# Tuning a minibinder against a BsuBI/PstI restriction endonuclease domain

The target is a bacterial BsuBI/PstI restriction endonuclease domain-containing protein.

Target sequence: MTRIPVTLPDGGEIKLSAGGQNPLVKEIIEKFCGYFTPKGRIVYVGDADEKYAIFDDNYLAALGVSVPERGKMPDVIIHHASKNWLVLVEAVTSHGPMNGKRRAELEHLFKGSRAGLVYVTAFMDRRAMNKYLGEISWETEVWVADAATHMIHFNGERFLGPH

Starting minibinder, 71 residues: NEIKITKAEAIKILKKAIEEGDFKSASSPDPNKLIFLLELNGKYYRVIRERSKSEEDDKYALSQITKEEFN

Predicted complex (target, then binder):
Amino acid sequence: MTRIPVTLPDGGEIKLSAGGQNPLVKEIIEKFCGYFTPKGRIVYVGDADEKYAIFDDNYLAALGVSVPERGKMPDVIIHHASKNWLVLVEAVTSHGPMNGKRRAELEHLFKGSRAGLVYVTAFMDRRAMNKYLGEISWETEVWVADAATHMIHFNGERFLGPH
Amino acid sequence: NEIKITKAEAIKILKKAIEEGDFKSASSPDPNKLIFLLELNGKYYRVIRERSKSEEDDKYALSQITKEEFN
């Protein structure tokens, strides 16, 4: 299987394994980042077959985030530097969305963060989103790659903002 | 004319609007309410999800709205 080339916001390239959530991770990096975290820094990218493709632990530590060895990382972490937000993205292909349990787990894992936290569930298309509509947590955002310029807010008063 | 509906009923109409009509989130002045606006077969609706102590106990309501309220 041919690895998946992904163009980073800074013009660099990485390659991901062929399987799992990695096609959706490519959509997140190449589309979501441009619309919602312009000039953002990619600080973590998980990989379906490898441990990770990007993990800038020194950068996260500078933001007050120390991830223990056994903590389960979200699929993509972006620092939106101009807003000082860490945007935590789950790429849902075969497991559940940013539900209440997962959001609480990530909140605990990132509790030291000096950056505000934004929680995003990403789906490849609307049919994938429909499967999980009832599981999506309060104070999260939903992004669908086939409607890449739009976000669905489960975040009433805040509409798009950190928690 | 707001009526109480079950979670299953709310999910069903939301899924239908996503597949066959139009659907969007709307900003809410109440931090304990999520507002979804939807269009289905030329009629317009609002679904409200109200926060409870546990997400599984959230309450849902449905009302018919005008096209102006949708836009």
């Amino acid at each position: 299987m041919t690895r998946i080339p992904v163009t980073l916001p800074d013009g660099g390239e990485i390659k991901l394994s062929a399987g799992g959530q990695n096609p959706l991770v490519k959509e997140i990096i190449e589309k979501f980042c441009g619309y919602f975290t312009p000039k953002g820094r990619i600080v973590y990218v998980g990989d379906a077959d490898e441990k990770y493709a990007i993990f800038d632990d020194n950068y996260l530590a500078a933001l007050g985030v120390s991830v223990p060895e056994r903590g389960k990382m979200p699929d993509v972490i972006i620092h939106h530097a101009s807003k000082n937000w860490l945007v935590l993205v789950e790429a849902v292909t075969s497991h559940g969305p940013m539900n209440g349990k997962r959001r609480a787990e990530l909140e605990h894992l990132f509790k030291g963060s000096r950056a505000g936290l934004v929680y995003v569930t990403a789906f490849m298309d609307r049919r994938a989103m429909n499967k999980y509509l009832g599981e999506i947590s309060w104070e999260t955002e939903v992004w669908v790659a086939d409607a890449a310029t739009h976000m669905i807010h489960f975040n009433g008063e805040r509409f798009l903002g950190p928690h | 004319n707001e009526i109480k509906i079950t979670k299953a009923e709310a999910i069903k109409i939301l899924k239908k609007a996503i597949e066959e009509g139009d659907f969007k989130s709307a900003s809410s002045p109440d931090p304990n309410k999520l507002i979804f606006l939807l269009e289905l077969n030329g009629k317009y609706y609002r679904v409200i999800r109200e926060r409870s102590k546990s997400e599984e106990d959230d309450k849902y309501a449905l009302s018919q709205i005008t096209k102006e309220e949708f836009n």

Every structure and outcome here is a computed prediction, with nothing measured in a lab.

## 1. S25->W and L34->T

In the starting design, binder S25 on the first strand hydrogen-bonds to the backbone of target H153, while binder L34 on the second rests against target W138 and F154. Per the model, S25->W with L34->T probably lowers affinity.

The mutant has no reliable placement on the target. Tryptophan may crowd the serine's spot, or the shorter, more polar threonine may cover the aromatic rings poorly.

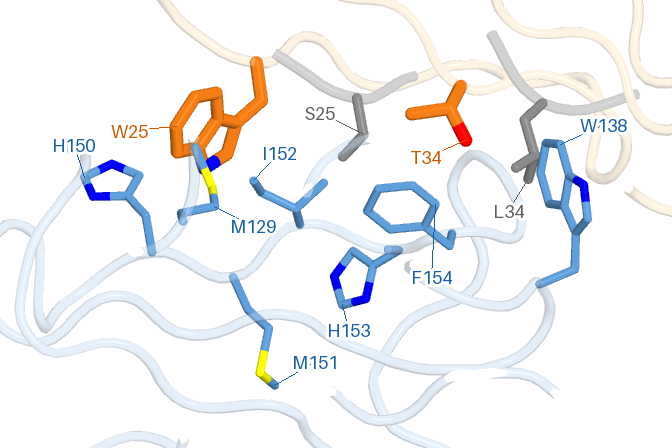
S25->W and L34->T near target W138, H153 and F154, with old side chains gray, new ones orange and target residues blue. Throughout, dashed lines are the polar contacts of just the one model drawn; the description keeps to bonds found in a majority of the models.

## 2. I18->F and R51->I

Binder I18, on the first helix, nestles among target R126, M129, N130 and L133. The binder's loop residue R51 lies against target W138 and forms a salt bridge with E139. The I18->F, R51->I variant is predicted to engage the target far less strongly than the starting design.

Its contacts are uncertain. Isoleucine cannot form the salt bridge and phenylalanine may be too bulky, so either could be responsible.

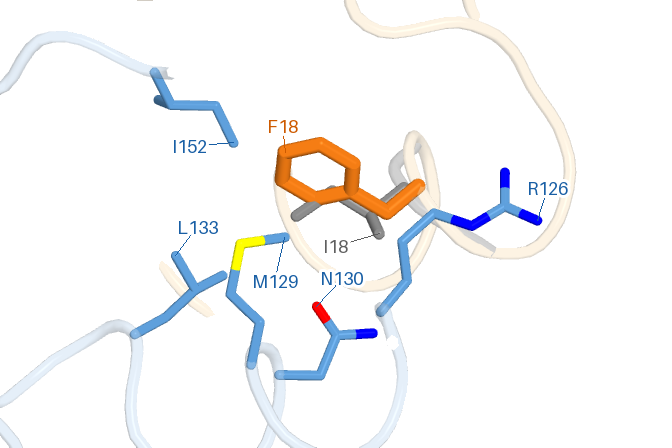
I18->F, laid onto the starting design's pose, beside target R126, M129, N130 and L133.

## 3. S28->N

Binder S28 sits in a loop and only grazes target G156 and E157. S28->N is expected to leave the strength of the complex about unchanged, so the starting design remains the current lead.

Asparagine grazes the same residues, which suggests a peripheral position. Elsewhere, binder I18 gains a backbone hydrogen bond to target R126 and binder D58 settles against target W138, without evident benefit.

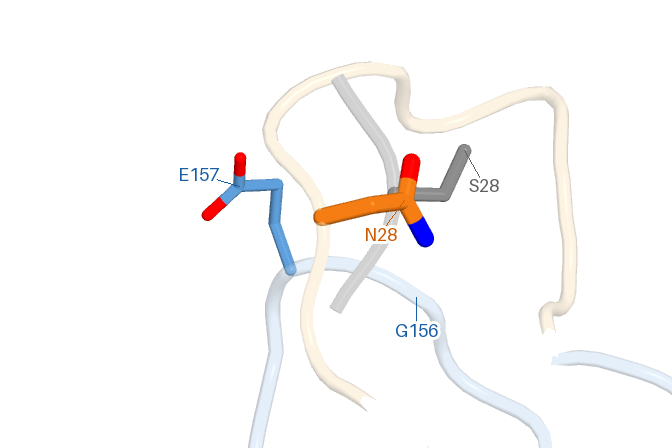
S28->N beside target G156 and E157.

## 4. S25->V and R51->K

Binder S25 bonds to the backbone of target H153, and binder R51 meets target W138 and E139. According to the model, S25->V with R51->K probably reduces affinity.

No trustworthy bound structure emerges. Valine lacks serine's hydroxyl, while lysine keeps arginine's charge but loses the flat group that suits both a tryptophan ring and a carboxylate. Either loss could matter.

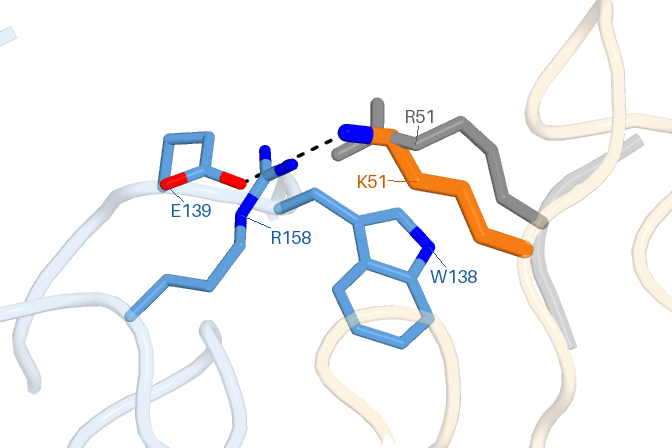
R51->K near target W138, E139 and R158.

## 5. P31->N and R51->Y

The binder's loop residue P31 brushes target W138 and E157, while binder R51 pairs with target E139 alongside W138. The P31->N, R51->Y variant is modelled as binding far less strongly than the current lead.

Where it would sit is unclear. Tyrosine offers a flat surface without a positive charge, and removing proline may also loosen a loop.

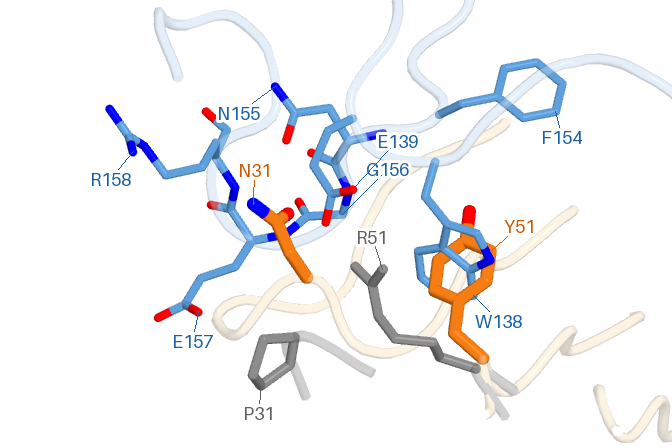
P31->N and R51->Y, laid onto the starting design's pose, near target W138, E139 and E157.

## 6. D22->E and A61->S

Binder D22 and A61, on the first and fourth strands, have no consistent contact with the target. D22->E with A61->S is expected to leave the complex about as strong as before, and neither is kept.

The new side chains make no lasting contact either, which probably explains the indifference.

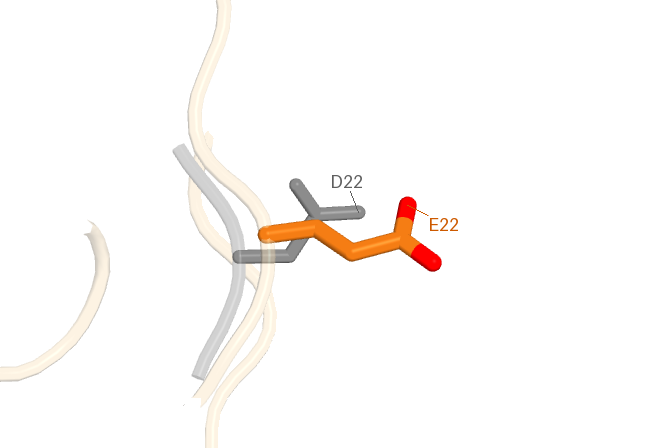
D22->E, with no target residue close enough to be drawn.

## 7. K7->R and I18->L

On the binder's first helix, K7 touches target G134 and hydrogen-bonds to its backbone, while binder I18 meets target R126, M129, N130 and L133. Per the model, K7->R with I18->L probably boosts affinity, and this mutant becomes the current lead.

Binder R7 keeps the hydrogen bond. Binder L18 lets go of target L133 but adds a backbone hydrogen bond to R126. Target L133 now meets binder K15 and F23 in place of I11, target I152 meets binder S25 in place of F23, and binder E19 loses its hydrogen bond to target N130.

Leucine generally suits a helix better than isoleucine and may let this one settle more comfortably, though the two mutations cannot be credited separately.

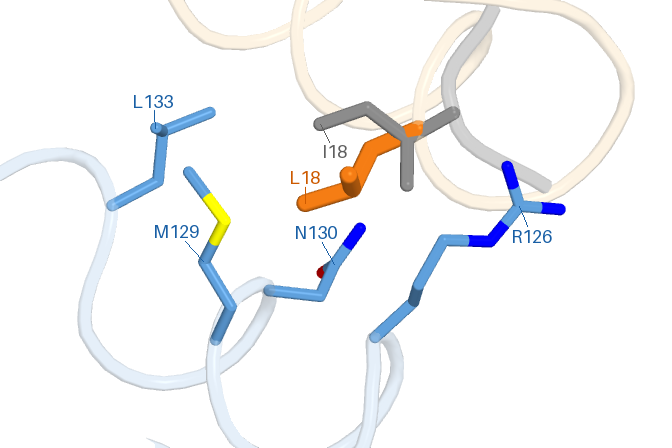
I18->L among target R126, M129, N130 and L133.

## 8. F36->M

Binder F36, on the second strand, presses against target F154. The F36->M variant is predicted to engage the target far less strongly than the current lead.

The model cannot place it with confidence, but this single mutation shows how sensitive the position is. Methionine is also hydrophobic, so the site seems to need the shape and rigidity of a ring.

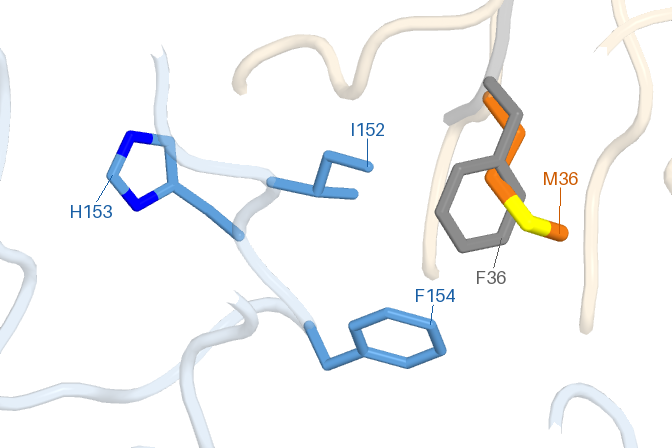
F36->M near target I152, H153 and F154.

## 9. D58->E

Binder D58 hydrogen-bonds to target W138 from a loop. D58->E is expected to make little difference to the strength of the complex, and the lead keeps aspartate.

Glutamate preserves the bond, suggesting that either acid can serve. Binder E55 loses its hydrogen bond to target S137 and its packing against W138, at no apparent cost.

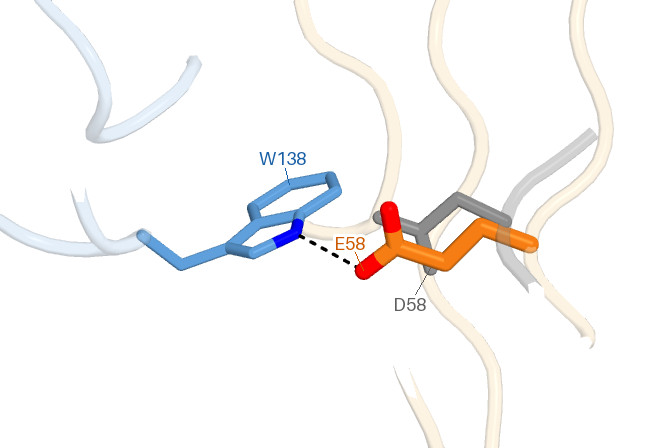
D58->E beside target W138.

## 10. K15->T and N32->W

The binder's helical K15 lies along target N130 and L133, with a backbone hydrogen bond to N130. Binder N32, in a loop, just reaches target W138. In the model, K15->T with N32->W probably lowers affinity sharply.

The new contacts cannot be read reliably. Short, branched threonine may lose the packing that lysine's long stem provides, or tryptophan may not fit beside target W138.

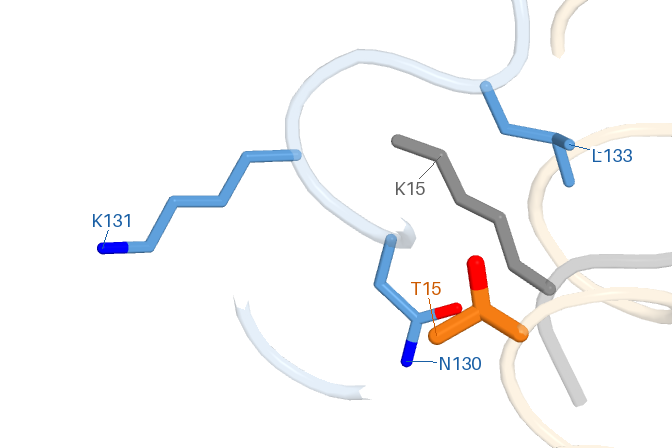
K15->T near target N130, K131 and L133.

## 11. E55->R and D58->H

Binder E55 hydrogen-bonds to target S137 and the backbone of W138, and also leans on that tryptophan. Binder D58 bonds to target W138 too. The E55->R, D58->H variant is computed to bind far less strongly than the current lead.

It finds no convincing position on the target. Removing both acids and adding a positive charge may disrupt this loop's hydrogen bonding, though each mutation's share is unknown.

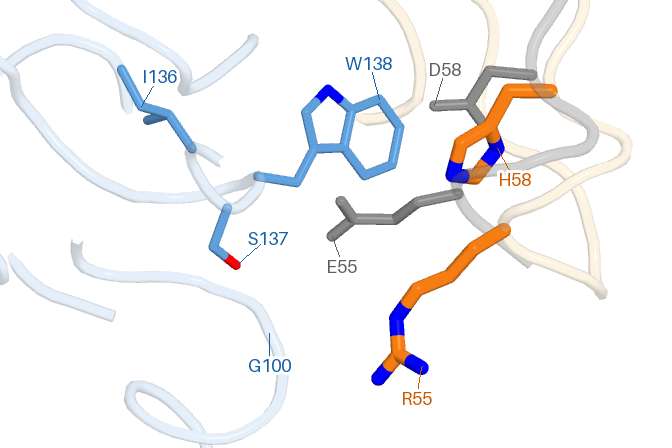
E55->R and D58->H near target I136, S137 and W138.

## 12. E19->I and L34->R

Binder E19, on the first helix, skims target R126 and N130, while binder L34 covers target W138, F154 and N155. E19->I with L34->R is expected to weaken the complex.

Binder I19 packs against target R127 and N130. Binder R34 keeps leucine's partners, reaches target G156 and hydrogen-bonds to the backbones of F154 and N155, while binder S25 slips off target I152. These mostly richer contacts do not explain the decline. One possibility is that partly burying arginine's charge costs more than its bonds repay.

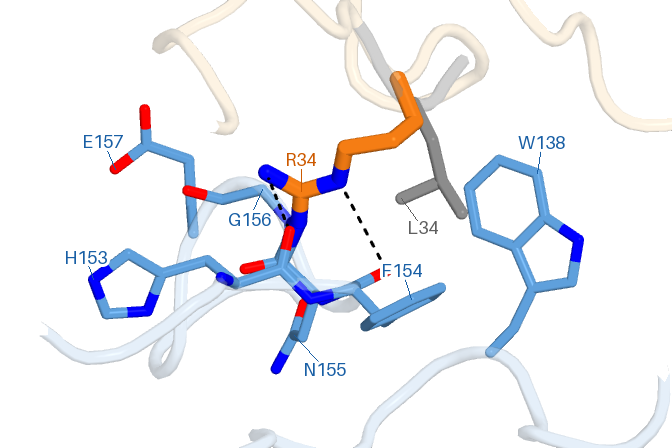
L34->R among target W138, F154, N155 and G156.

## 13. S28->Y and R49->F

Binder S28 makes glancing contact with target E157, and binder R49, on the third strand, rests on target W138. Per the model, S28->Y with R49->F probably causes a large drop in affinity.

The bound arrangement is unresolved. Phenylalanine may be a poor substitute for arginine's reach and charge beside the tryptophan, or tyrosine may crowd the target's loop.

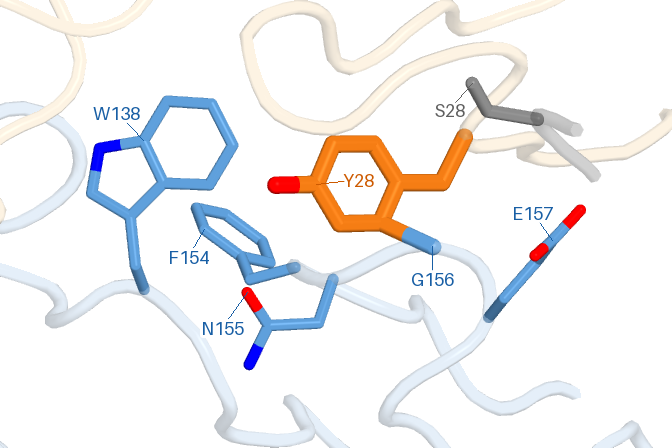
S28->Y near target W138, N155, G156 and E157.

## 14. E19->L

In the current lead, binder E19 has only faint contact with target R126 and N130. The E19->L variant is predicted to engage the target more strongly, and it takes over as the lead.

Binder L19 packs against target R127 and N130. Although both are polar, their side chains have carbon stems that leucine can plausibly cover. Isoleucine makes the same contacts in mutant 12, which casts suspicion on L34->R there without proving the case.

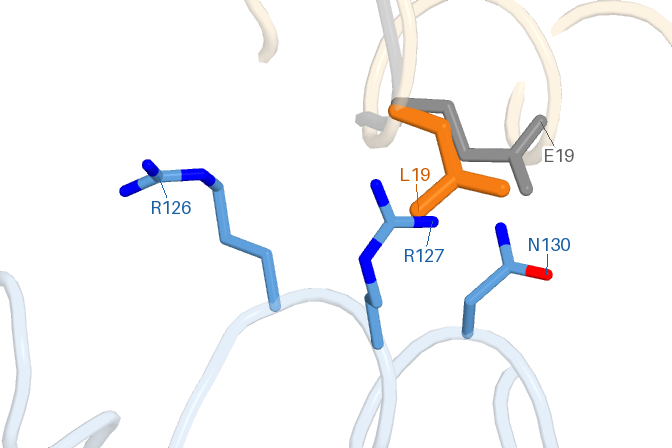
E19->L beside target R126, R127 and N130.

## 15. S27->D and R51->W

The binder's loop residue S27 has no stable partner in the current lead, while binder R51 still meets target W138 and E139. S27->D with R51->W is expected to weaken the complex greatly.

The model offers no dependable geometry. Every mutant with an uncharged residue at binder position 51 has fallen further than the one with lysine, which points to the salt bridge, although each carries a second mutation.

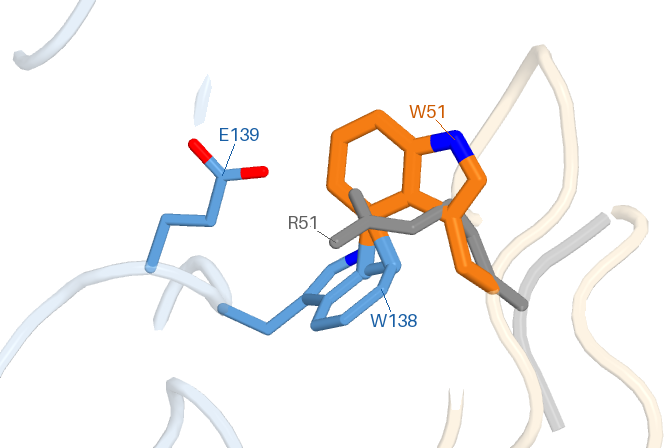
R51->W beside target W138 and E139.

## 16. R7->H and F36->D

Binder R7 hydrogen-bonds to the backbone of target G134, and binder F36 sits against target F154. According to the model, R7->H with F36->D probably lowers affinity by a wide margin.

The contacts are again uncertain. Aspartate puts a charge where even methionine is poorly tolerated, making it a likely cause. Histidine may also be too short to reach the target's backbone.

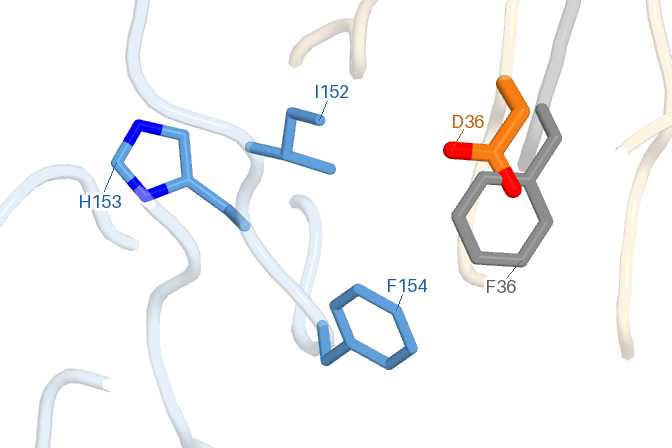
F36->D near target I152, H153 and F154.

## 17. L19->E and F36->L

Binder L19 covers target R127 and N130, and binder F36 contacts target F154. The L19->E, F36->L variant is modelled as binding far less strongly than the current lead.

It cannot be positioned reliably. L19->E undoes the gain of mutant 14, but the size of the drop suggests that leucine also fails to replace the ring at binder position 36.

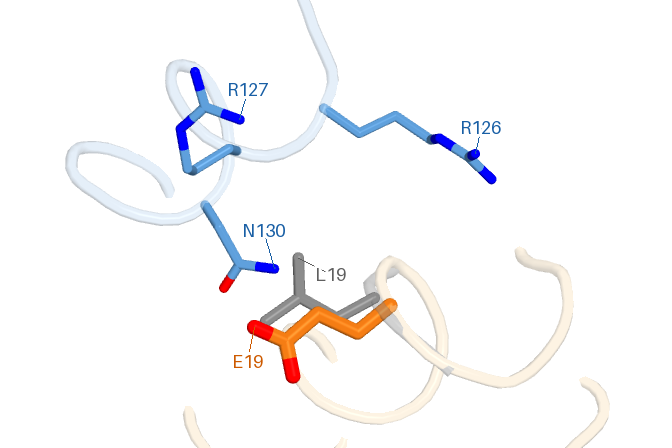
L19->E beside target R126, R127 and N130.

## 18. I11->L and S27->P

Binder I11, on the first helix, touches target G134, while binder S27 lacks a regular contact. I11->L with S27->P is expected to strengthen the complex, and both mutations are kept.

Binder L11 reaches target L133 as well as G134, binder P27 rests on target F159, and binder F23 regains target I152. Leucine may fit better between the helices, while proline may stiffen its loop and give the aromatic ring a nonpolar partner. Either or both could account for the gain.

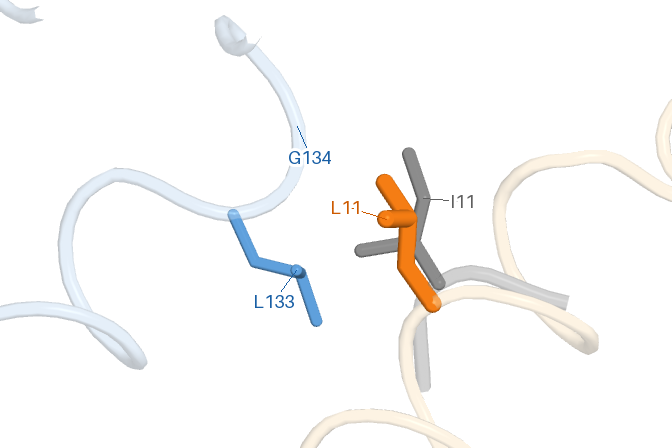
I11->L beside target L133 and G134.

## What this target wants from a binder

The best design overall is mutant 18, which carries K7->R, I11->L, I18->L, E19->L and S27->P. It is predicted to bind far better than the starting design, with a confidently modelled interface.

Final sequence: NEIKITRAEALKILKKALLEGDFKSAPSPDPNKLIFLLELNGKYYRVIRERSKSEEDDKYALSQITKEEFN

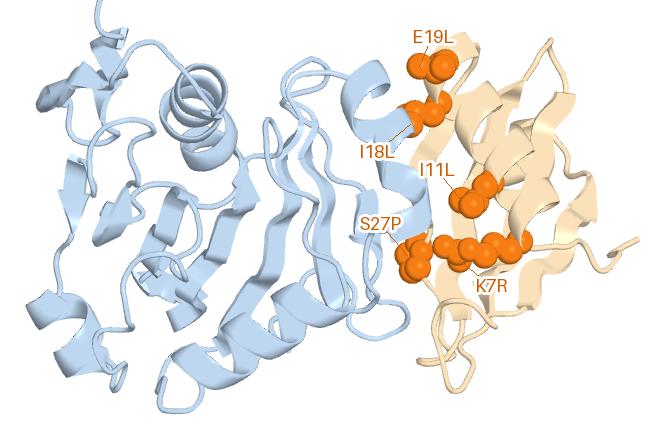
The whole final complex, with the target pale blue, the binder pale orange and side chains that differ from the start as orange spheres.

Along the target's helical stretch from R126 to G134, the predictions favor a binder helix with leucines at 11, 18 and 19, supported by the long side chains of R7 and K15. Among the retained mutations, only E19->L shows its benefit in isolation.

Across target I152 to F159, they favor closely fitted, mostly nonpolar side chains: binder F23, P27, L34 and F36, with a small hydroxyl at S25 to meet the target's backbone. The clearest case is the ring of binder F36 against target F154.

Around target W138 and E139, they favor arginines at binder positions 49 and 51 for packing, with R51 also supplying the salt bridge. Acids at binder positions 55 and 58 provide hydrogen bonds, and either aspartate or glutamate serves at 58.

The predictions argue against giving up the binder's F36 ring. More tentatively, since these mutations come in pairs, they disfavor removing the binder's charges around target W138, replacing binder S25 with a hydrophobic residue, or putting a polar or charged side chain at binder position 34, even one that adds hydrogen bonds.